The target is Bacterial Ig-like domain-containing protein.

Target sequence: MSAIINHAVASGKVGRGQAIQVNGKFDGLAQPHLVTLSLDGKVVEQIYTDQQGYFKAELDSKGLSVGAHTVSYFLEENTEAGQEHTGDIKVRVTK

Starting binder: SELEELIERLRQFGDVVAEIVEEDGYVRGKLQFVDPDEEVHLLRVKEKTAEEVKKHFAEMIREFLR

All structures and mutation effects described here come from computational prediction, not from measurement.

## Lys46 to Asn

Binder Lys46 pairs its backbone with target Ile4 and rests against target Glu84. What does mutating it to Asn do to binding?

Prediction: It impairs binding. Asn46 contacts target Ala3, Gly82 and Glu84 but loses the Ile4 pairing, which may loosen this end of the binder's third strand. The starting binder remains the parent, the best design so far, on which each variant is built.

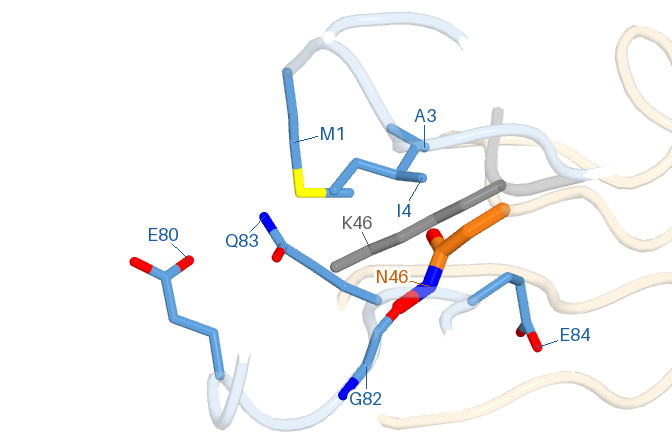
Lys46 to Asn, with the old side chain gray, the new one orange, and target residues including Ile4, Gly82 and Glu84 blue. Here and below, any dashes link polar atoms that lie close in one sampled model; a bond that most other predictions lack is treated as absent in the text.

## Glu47 to Arg

Next along the strand, Glu47 lies against target Ala3. Does Glu47 to Arg weaken or strengthen the association?

Prediction: It weakens it greatly. Arg47 meets target Ile5 instead, and binder Arg44 loses target Gln83. The longer, oppositely charged side chain may shift how the strand sits.

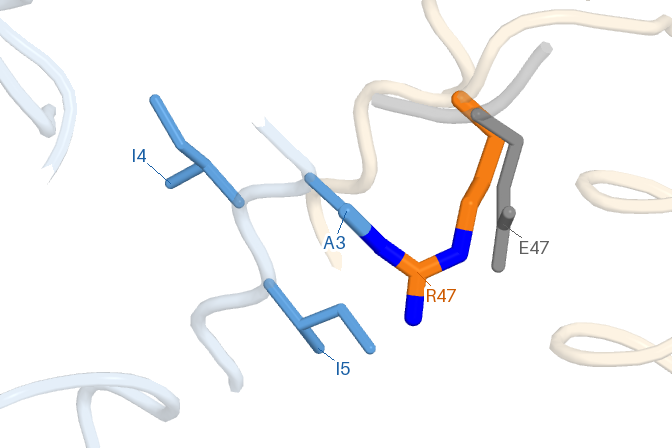
Glu47 to Arg beside target Ala3, Ile4 and Ile5.

## Arg28 to Tyr, Val40 to Phe

Arg28, on the binder's second strand, forms a salt bridge with target Glu84, while Val40, on the third, touches target Ile89. Is the binder improved by Tyr28 and Phe40?

Prediction: It appears not; binding worsens. Phe40 adds contacts with target Gly12, Lys90 and Val91, but neutral Tyr28 only grazes Glu84. The lost charge pair may outweigh the added packing, though neither mutation is tested alone.

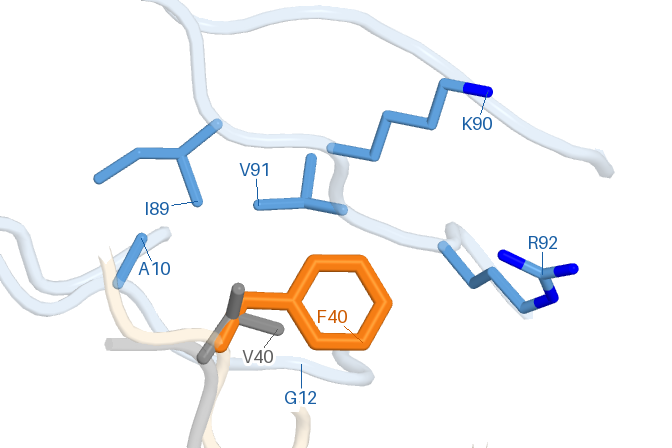
Val40 to Phe near target Gly12, Ile89, Lys90 and Val91.

## Val45 to Trp, His56 to Met

The binder's strand residue Val45 and helix residue His56 both contact target Ile5. How do Trp45 and Met56 affect affinity?

Prediction: Affinity decreases sharply. Trp45 keeps Ile5, Met56 moves to target Met1 and Ser2, and binder Lys46 unpairs from target Ile4. The bulky indole may pry the strands apart, but Met56 could also contribute.

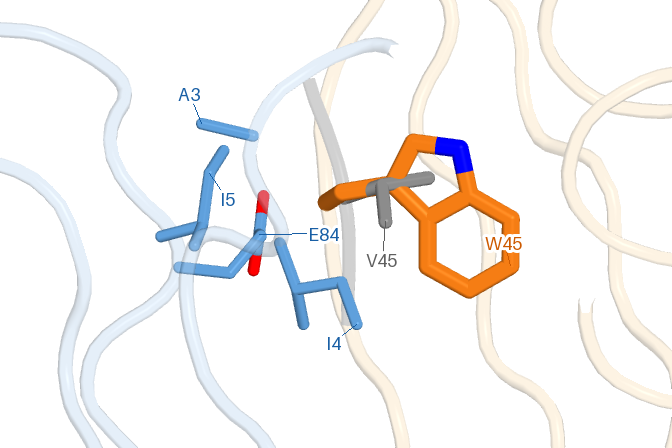
Val45 to Trp with target Ala3, Ile4 and Ile5.

## Met60 to Glu

Met60, in the binder's second helix, leans on target His7. If we introduce Glu, should we expect improvement?

Prediction: No, expect a decline. Glu60 gains a hydrogen bond to His7, but binder His41 stops packing against that ring. The new bond may not repay the cost of partly burying a charge.

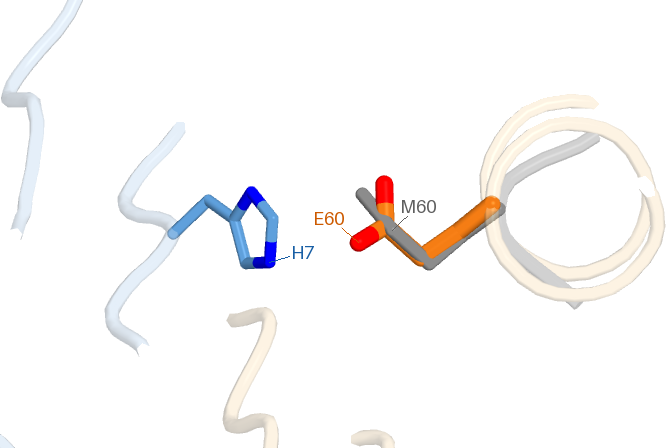
Met60 to Glu beside target His7.

## Arg44 to Asn

Binder Arg44, in the third strand, pairs its backbone with target Asn6 and reaches target Gln83, Glu84 and Thr86. What does Arg44 to Asn do to binding?

Prediction: It impairs binding. Asn44 holds only Asn6, and binder His41 loses target His7. Asn is probably too short to bridge the two target segments.

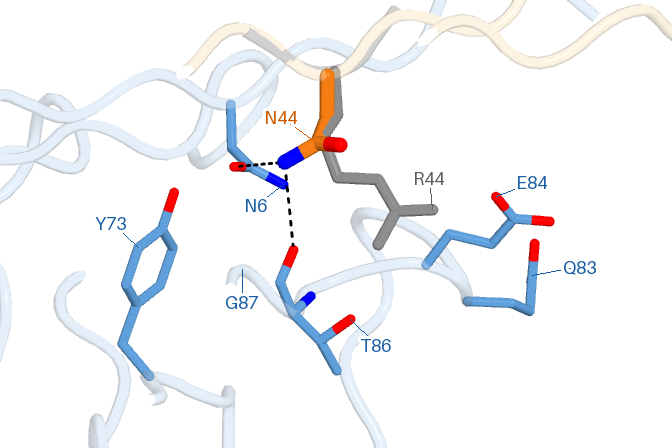
Arg44 to Asn among target Asn6, Gln83, Glu84 and Thr86.

## Glu47 to Tyr

The parent's Glu47 contacts target Ala3. Does a Tyr here weaken or strengthen the association?

Prediction: It weakens it. Tyr47 still touches Ala3, but neighbouring binder Lys46 loses its backbone bond to target Ile4. As with Arg, a large side chain seems to unsettle the strand's end.

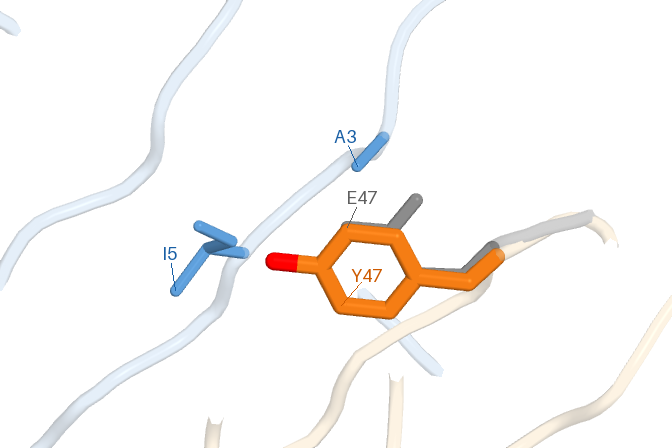
Glu47 to Tyr near target Ala3 and Ile5.

## Glu38 to Asp, Arg44 to Gln, Lys46 to Arg

Along the binder's third strand, Glu38 forms a salt bridge with target Lys13, Arg44 links target Asn6 to Gln83, Glu84 and Thr86, and Lys46 pairs with target Ile4. Is the binder improved by Asp38, Gln44 and Arg46 together?

Prediction: Apparently not; binding worsens. Asp38 touches Lys13 without the salt bridge. Gln44 bonds to Asn6 and Thr86 but lets go of Gln83 and Glu84, and Arg46 pairs with target Ala3 instead of Ile4. The shifted pairing and lost contacts may all count, and no single mutation can be blamed.

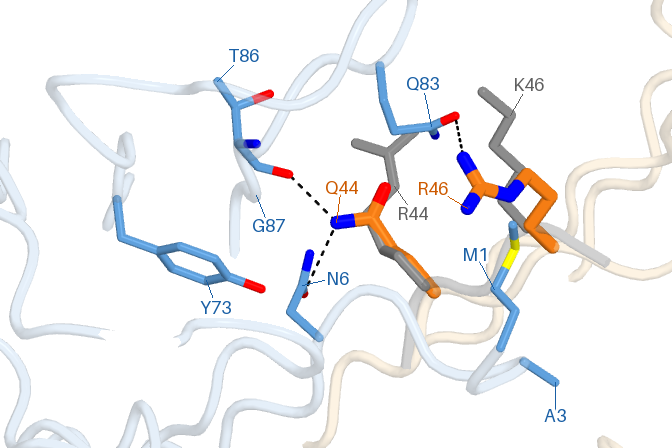
Arg44 to Gln and Lys46 to Arg with target Ala3, Asn6, Gln83 and Thr86.

## Glu39 to Leu

Glu39, early in the binder's third strand, sits against hydrophobic target Val9. What is the effect of Glu39 to Leu on affinity?

Prediction: Affinity decreases. Leu39 keeps Val9 without finding new partners, while binder His41 loses target His7. Hydrophobicity alone seems insufficient here.

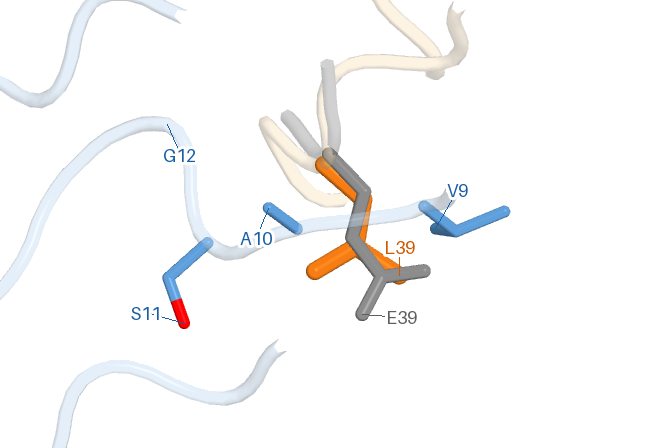
Glu39 to Leu alongside target Val9, Ala10 and Ser11.

## Leu42 to Ile, Lys46 to Gln

In mid-strand, binder Leu42 nestles among target Tyr73, Gly87 and Ile89, while Lys46 contacts target Ile4 and Glu84. Should we expect a variant with Ile42 and Gln46 to improve on the parent?

Prediction: No, expect a steep decline. Ile42 touches target Ala8 and Ile89 but misses Tyr73 and Gly87, and Gln46 keeps only faint contacts. Poorer hydrophobic fit and the lost Ile4 pairing could each contribute.

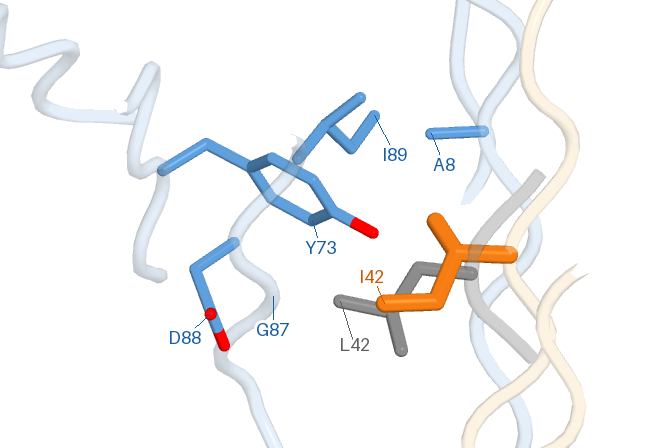
Leu42 to Ile among target Ala8, Tyr73, Gly87 and Ile89.

## Leu42 to Ala

Besides covering that hydrophobic patch, binder Leu42 pairs its backbone with target Ala8. What does Leu42 to Ala do to binding?

Prediction: It impairs binding severely. Ala42 keeps the backbone bond and target Ile89, but loses target Tyr73 and Gly87. A methyl group probably leaves too much of the patch uncovered.

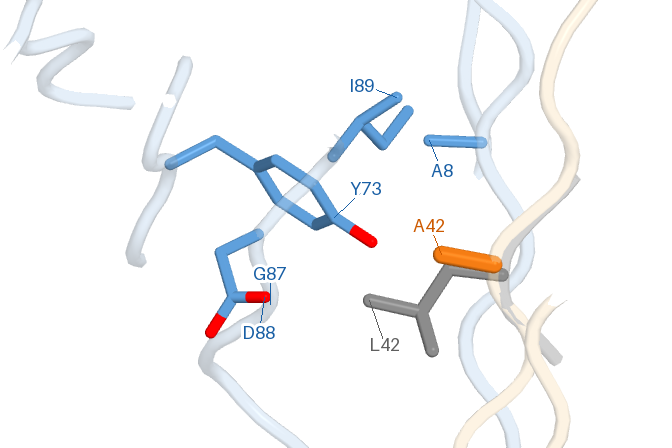
Leu42 to Ala facing target Tyr73, Gly87 and Ile89.

## Arg28 to Lys

Binder Arg28 pairs its positive charge with target Glu84. Does Lys, also positive, weaken or strengthen the association?

Prediction: It weakens it greatly. Lys28 retains both the packing and the salt bridge with Glu84, so the contacts do not explain the drop.

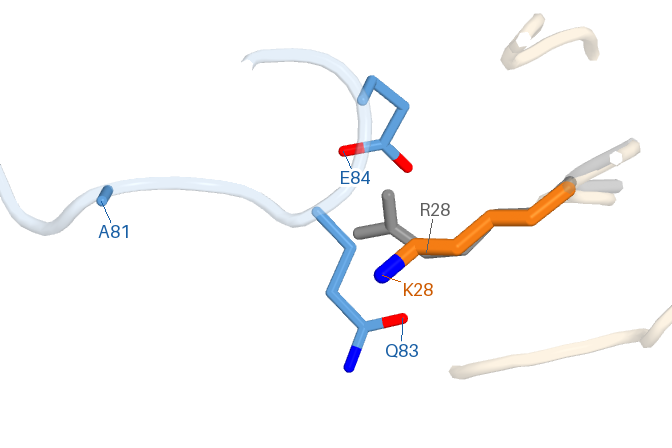
Arg28 to Lys near target Ala81, Gln83 and Glu84.

## Glu38 to Asp, Lys46 to Arg, Lys48 to Asp

Binder Glu38 engages target Gly12 and Lys13, and Lys46 meets target Ile4 and Glu84. Lys48, in the binder loop just beyond, has no lasting partner. Is the binder improved by Asp38, Arg46 and Asp48?

Prediction: It appears so. Arg46 keeps Ile4 and Glu84 and adds target Met1, which Asp48 also brushes. Asp38 gives up its salt bridge, while binder Gln32 gains a hydrogen bond to the backbone of target Asp88. A fuller grip on the target's N-terminus may be the reason, though the mutations cannot be separated. This variant becomes the parent.

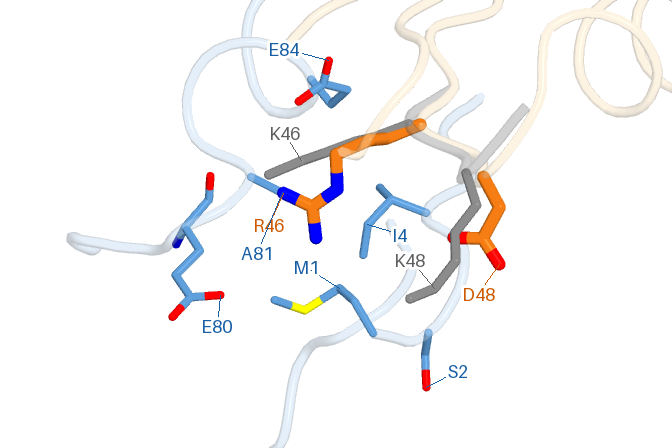
Lys46 to Arg and Lys48 to Asp beside target Met1, Ile4 and Glu84.

## Arg44 to Gln

In the new parent, Arg44 still spans target Asn6, Gln83, Glu84 and Thr86. How does Arg44 to Gln, on its own, affect affinity?

Prediction: Affinity decreases sharply. Gln44 bonds to Asn6 and Thr86 but leaves Gln83 and Glu84, and binder Arg28 and Arg46 also stop packing against Glu84. The hold on this target loop seems to slacken.

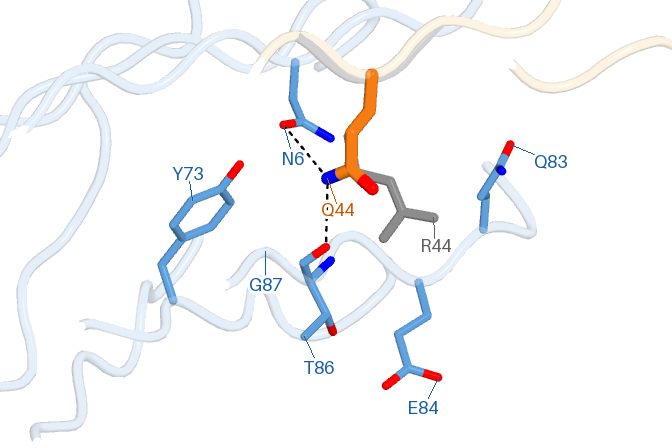
Arg44 to Gln among target Asn6, Gln83, Glu84 and Thr86.

## Glu39 to Met, Glu47 to Ala

Binder Glu39 rests on target Val9, and Glu47 now only skims target Ala3 and Ile5. If we introduce Met39 and Ala47, should we expect improvement?

Prediction: Yes, improvement is expected. Met39 lies along target Val9, Ala10 and Ser11. Ala47 makes little contact, but binder Asp48 now hydrogen-bonds to the backbone of target Met1. Flexible, unbranched Met may follow the surface better than Leu, and small Ala may let the strand's end settle, though either could account for the gain. Both pass into the parent.

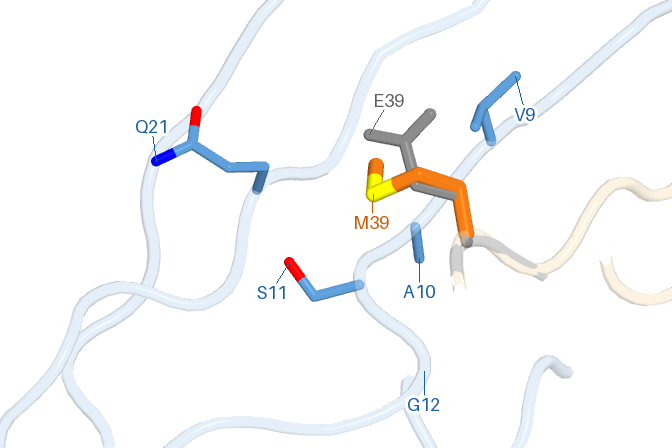
Glu39 to Met alongside target Val9, Ala10 and Ser11.

## Arg28 to Glu, His41 to Trp, Met60 to Thr

Binder Arg28 contacts target Gln83 and Glu84. His41, in the third strand, hydrogen-bonds to target His7, which binder Met60 also touches. What do Glu28, Trp41 and Thr60 do to binding?

Prediction: They impair it. Glu28 and Thr60 have no lasting target contacts, and Trp41 lies against target His7 and Val9 without the hydrogen bond. Charge repulsion from Glu84 and a looser hold on His7 are both plausible causes.

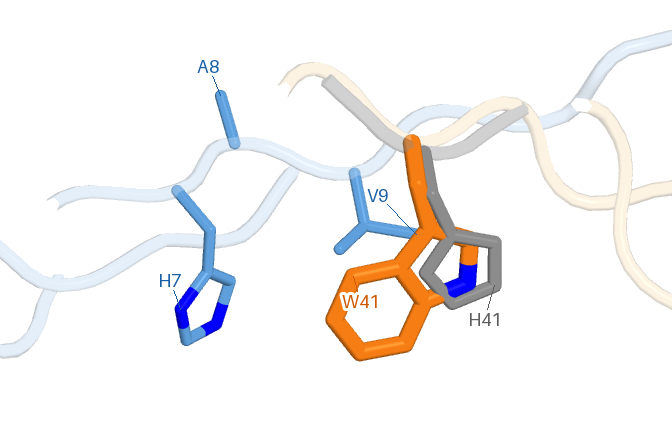
His41 to Trp beside target His7, Ala8 and Val9.

## Arg44 to Gln

The parent now carries Met39 and Ala47, and its Arg44 contacts target Asn6, Gln83, Glu84 and Thr86. Does Arg44 to Gln weaken or strengthen the association?

Prediction: It strengthens it. Gln44 keeps Asn6 and Thr86, and this time stays against Glu84 and hydrogen-bonds to target Tyr73. Binder Tyr26 reaches target Gly82, and binder Arg46 bonds to the backbone of target Ala81. Gln seems to pay off when this target loop stays engaged, so the same mutation can go either way depending on the surrounding sequence. Gln44 joins the parent.

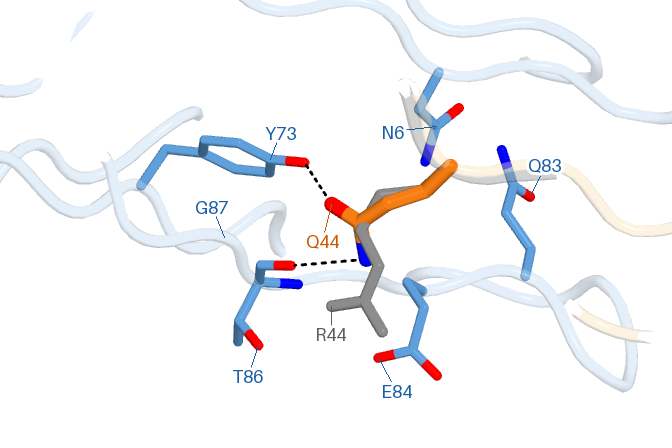
Arg44 to Gln among target Asn6, Tyr73, Glu84 and Thr86.

## Asp15 to Glu, Val34 to Pro, Met60 to Val

Binder Asp15, in a loop, and Val34, in the second strand, have no regular target partners, while Met60 leans on target His7. Is the binder improved by Glu15, Pro34 and Val60?

Prediction: It appears not; binding worsens. Glu15 and Pro34 find no partners either, Val60 hardly reaches His7, and binder Arg28 loses its salt bridge with target Glu84. Val may be too short, or Pro, lacking a backbone NH, may distort the second strand.

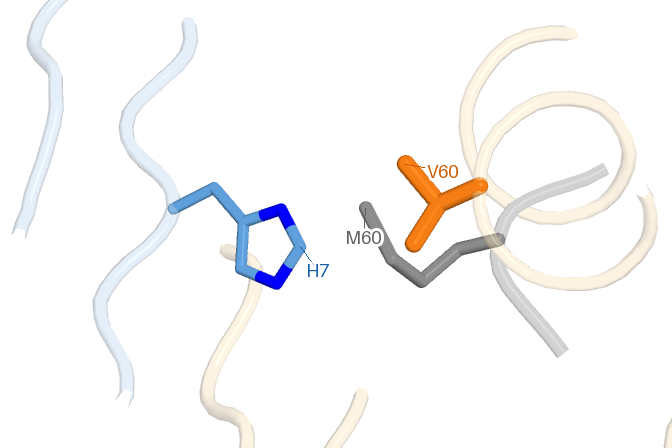
Met60 to Val beside target His7.

## What the target wants

The best design carries Glu38 to Asp, Glu39 to Met, Arg44 to Gln, Lys46 to Arg, Glu47 to Ala and Lys48 to Asp. It is predicted to bind far better than the starting binder, with a confidently modelled interface.

Final binder: SELEELIERLRQFGDVVAEIVEEDGYVRGKLQFVDPDDMVHLLQVRADTAEEVKKHFAEMIREFLR

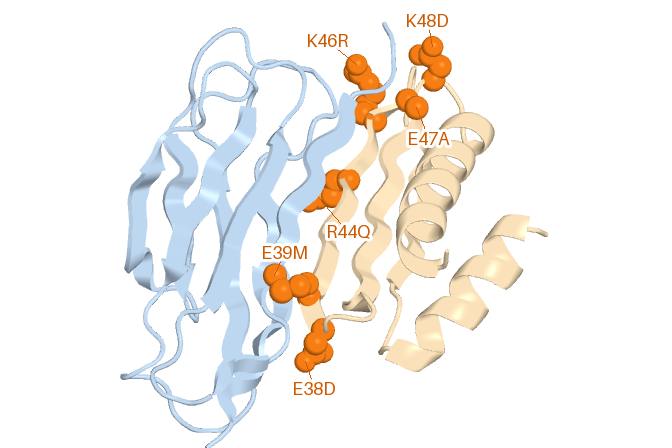
The final complex, with the target pale blue, the binder pale orange and the mutated side chains as orange spheres.

The predictions favor a binder strand that extends the target's sheet, with binder positions 38, 40, 42, 44 and 46 pairing their backbones with target Gly12, Ala10, Ala8, Asn6 and Ile4. Along it they favor Leu42 on the hydrophobic patch around target Ile89, Val at 40 and 45, and flexible Met39 in combination with small Ala47. Binder His41 and Met60 hold target His7.

At the target loop around Glu84, the models prefer binder Arg28, which even Lys does not replace, and a long, positive side chain at 46, with Arg favored alongside Asp38 and Asp48. Position 44 calls for a polar side chain long enough to reach target Thr86, with Gln beating Arg only once Met39 and Ala47 are present.

The predictions argue against shortening binder position 42, against Asn at 44 or 46, large side chains at 47 and Glu at 60, and against mutations that break the pairing with target Ile4. Large aromatics at 40, 41 and 45 also look unfavorable, though they appear only together with other mutations.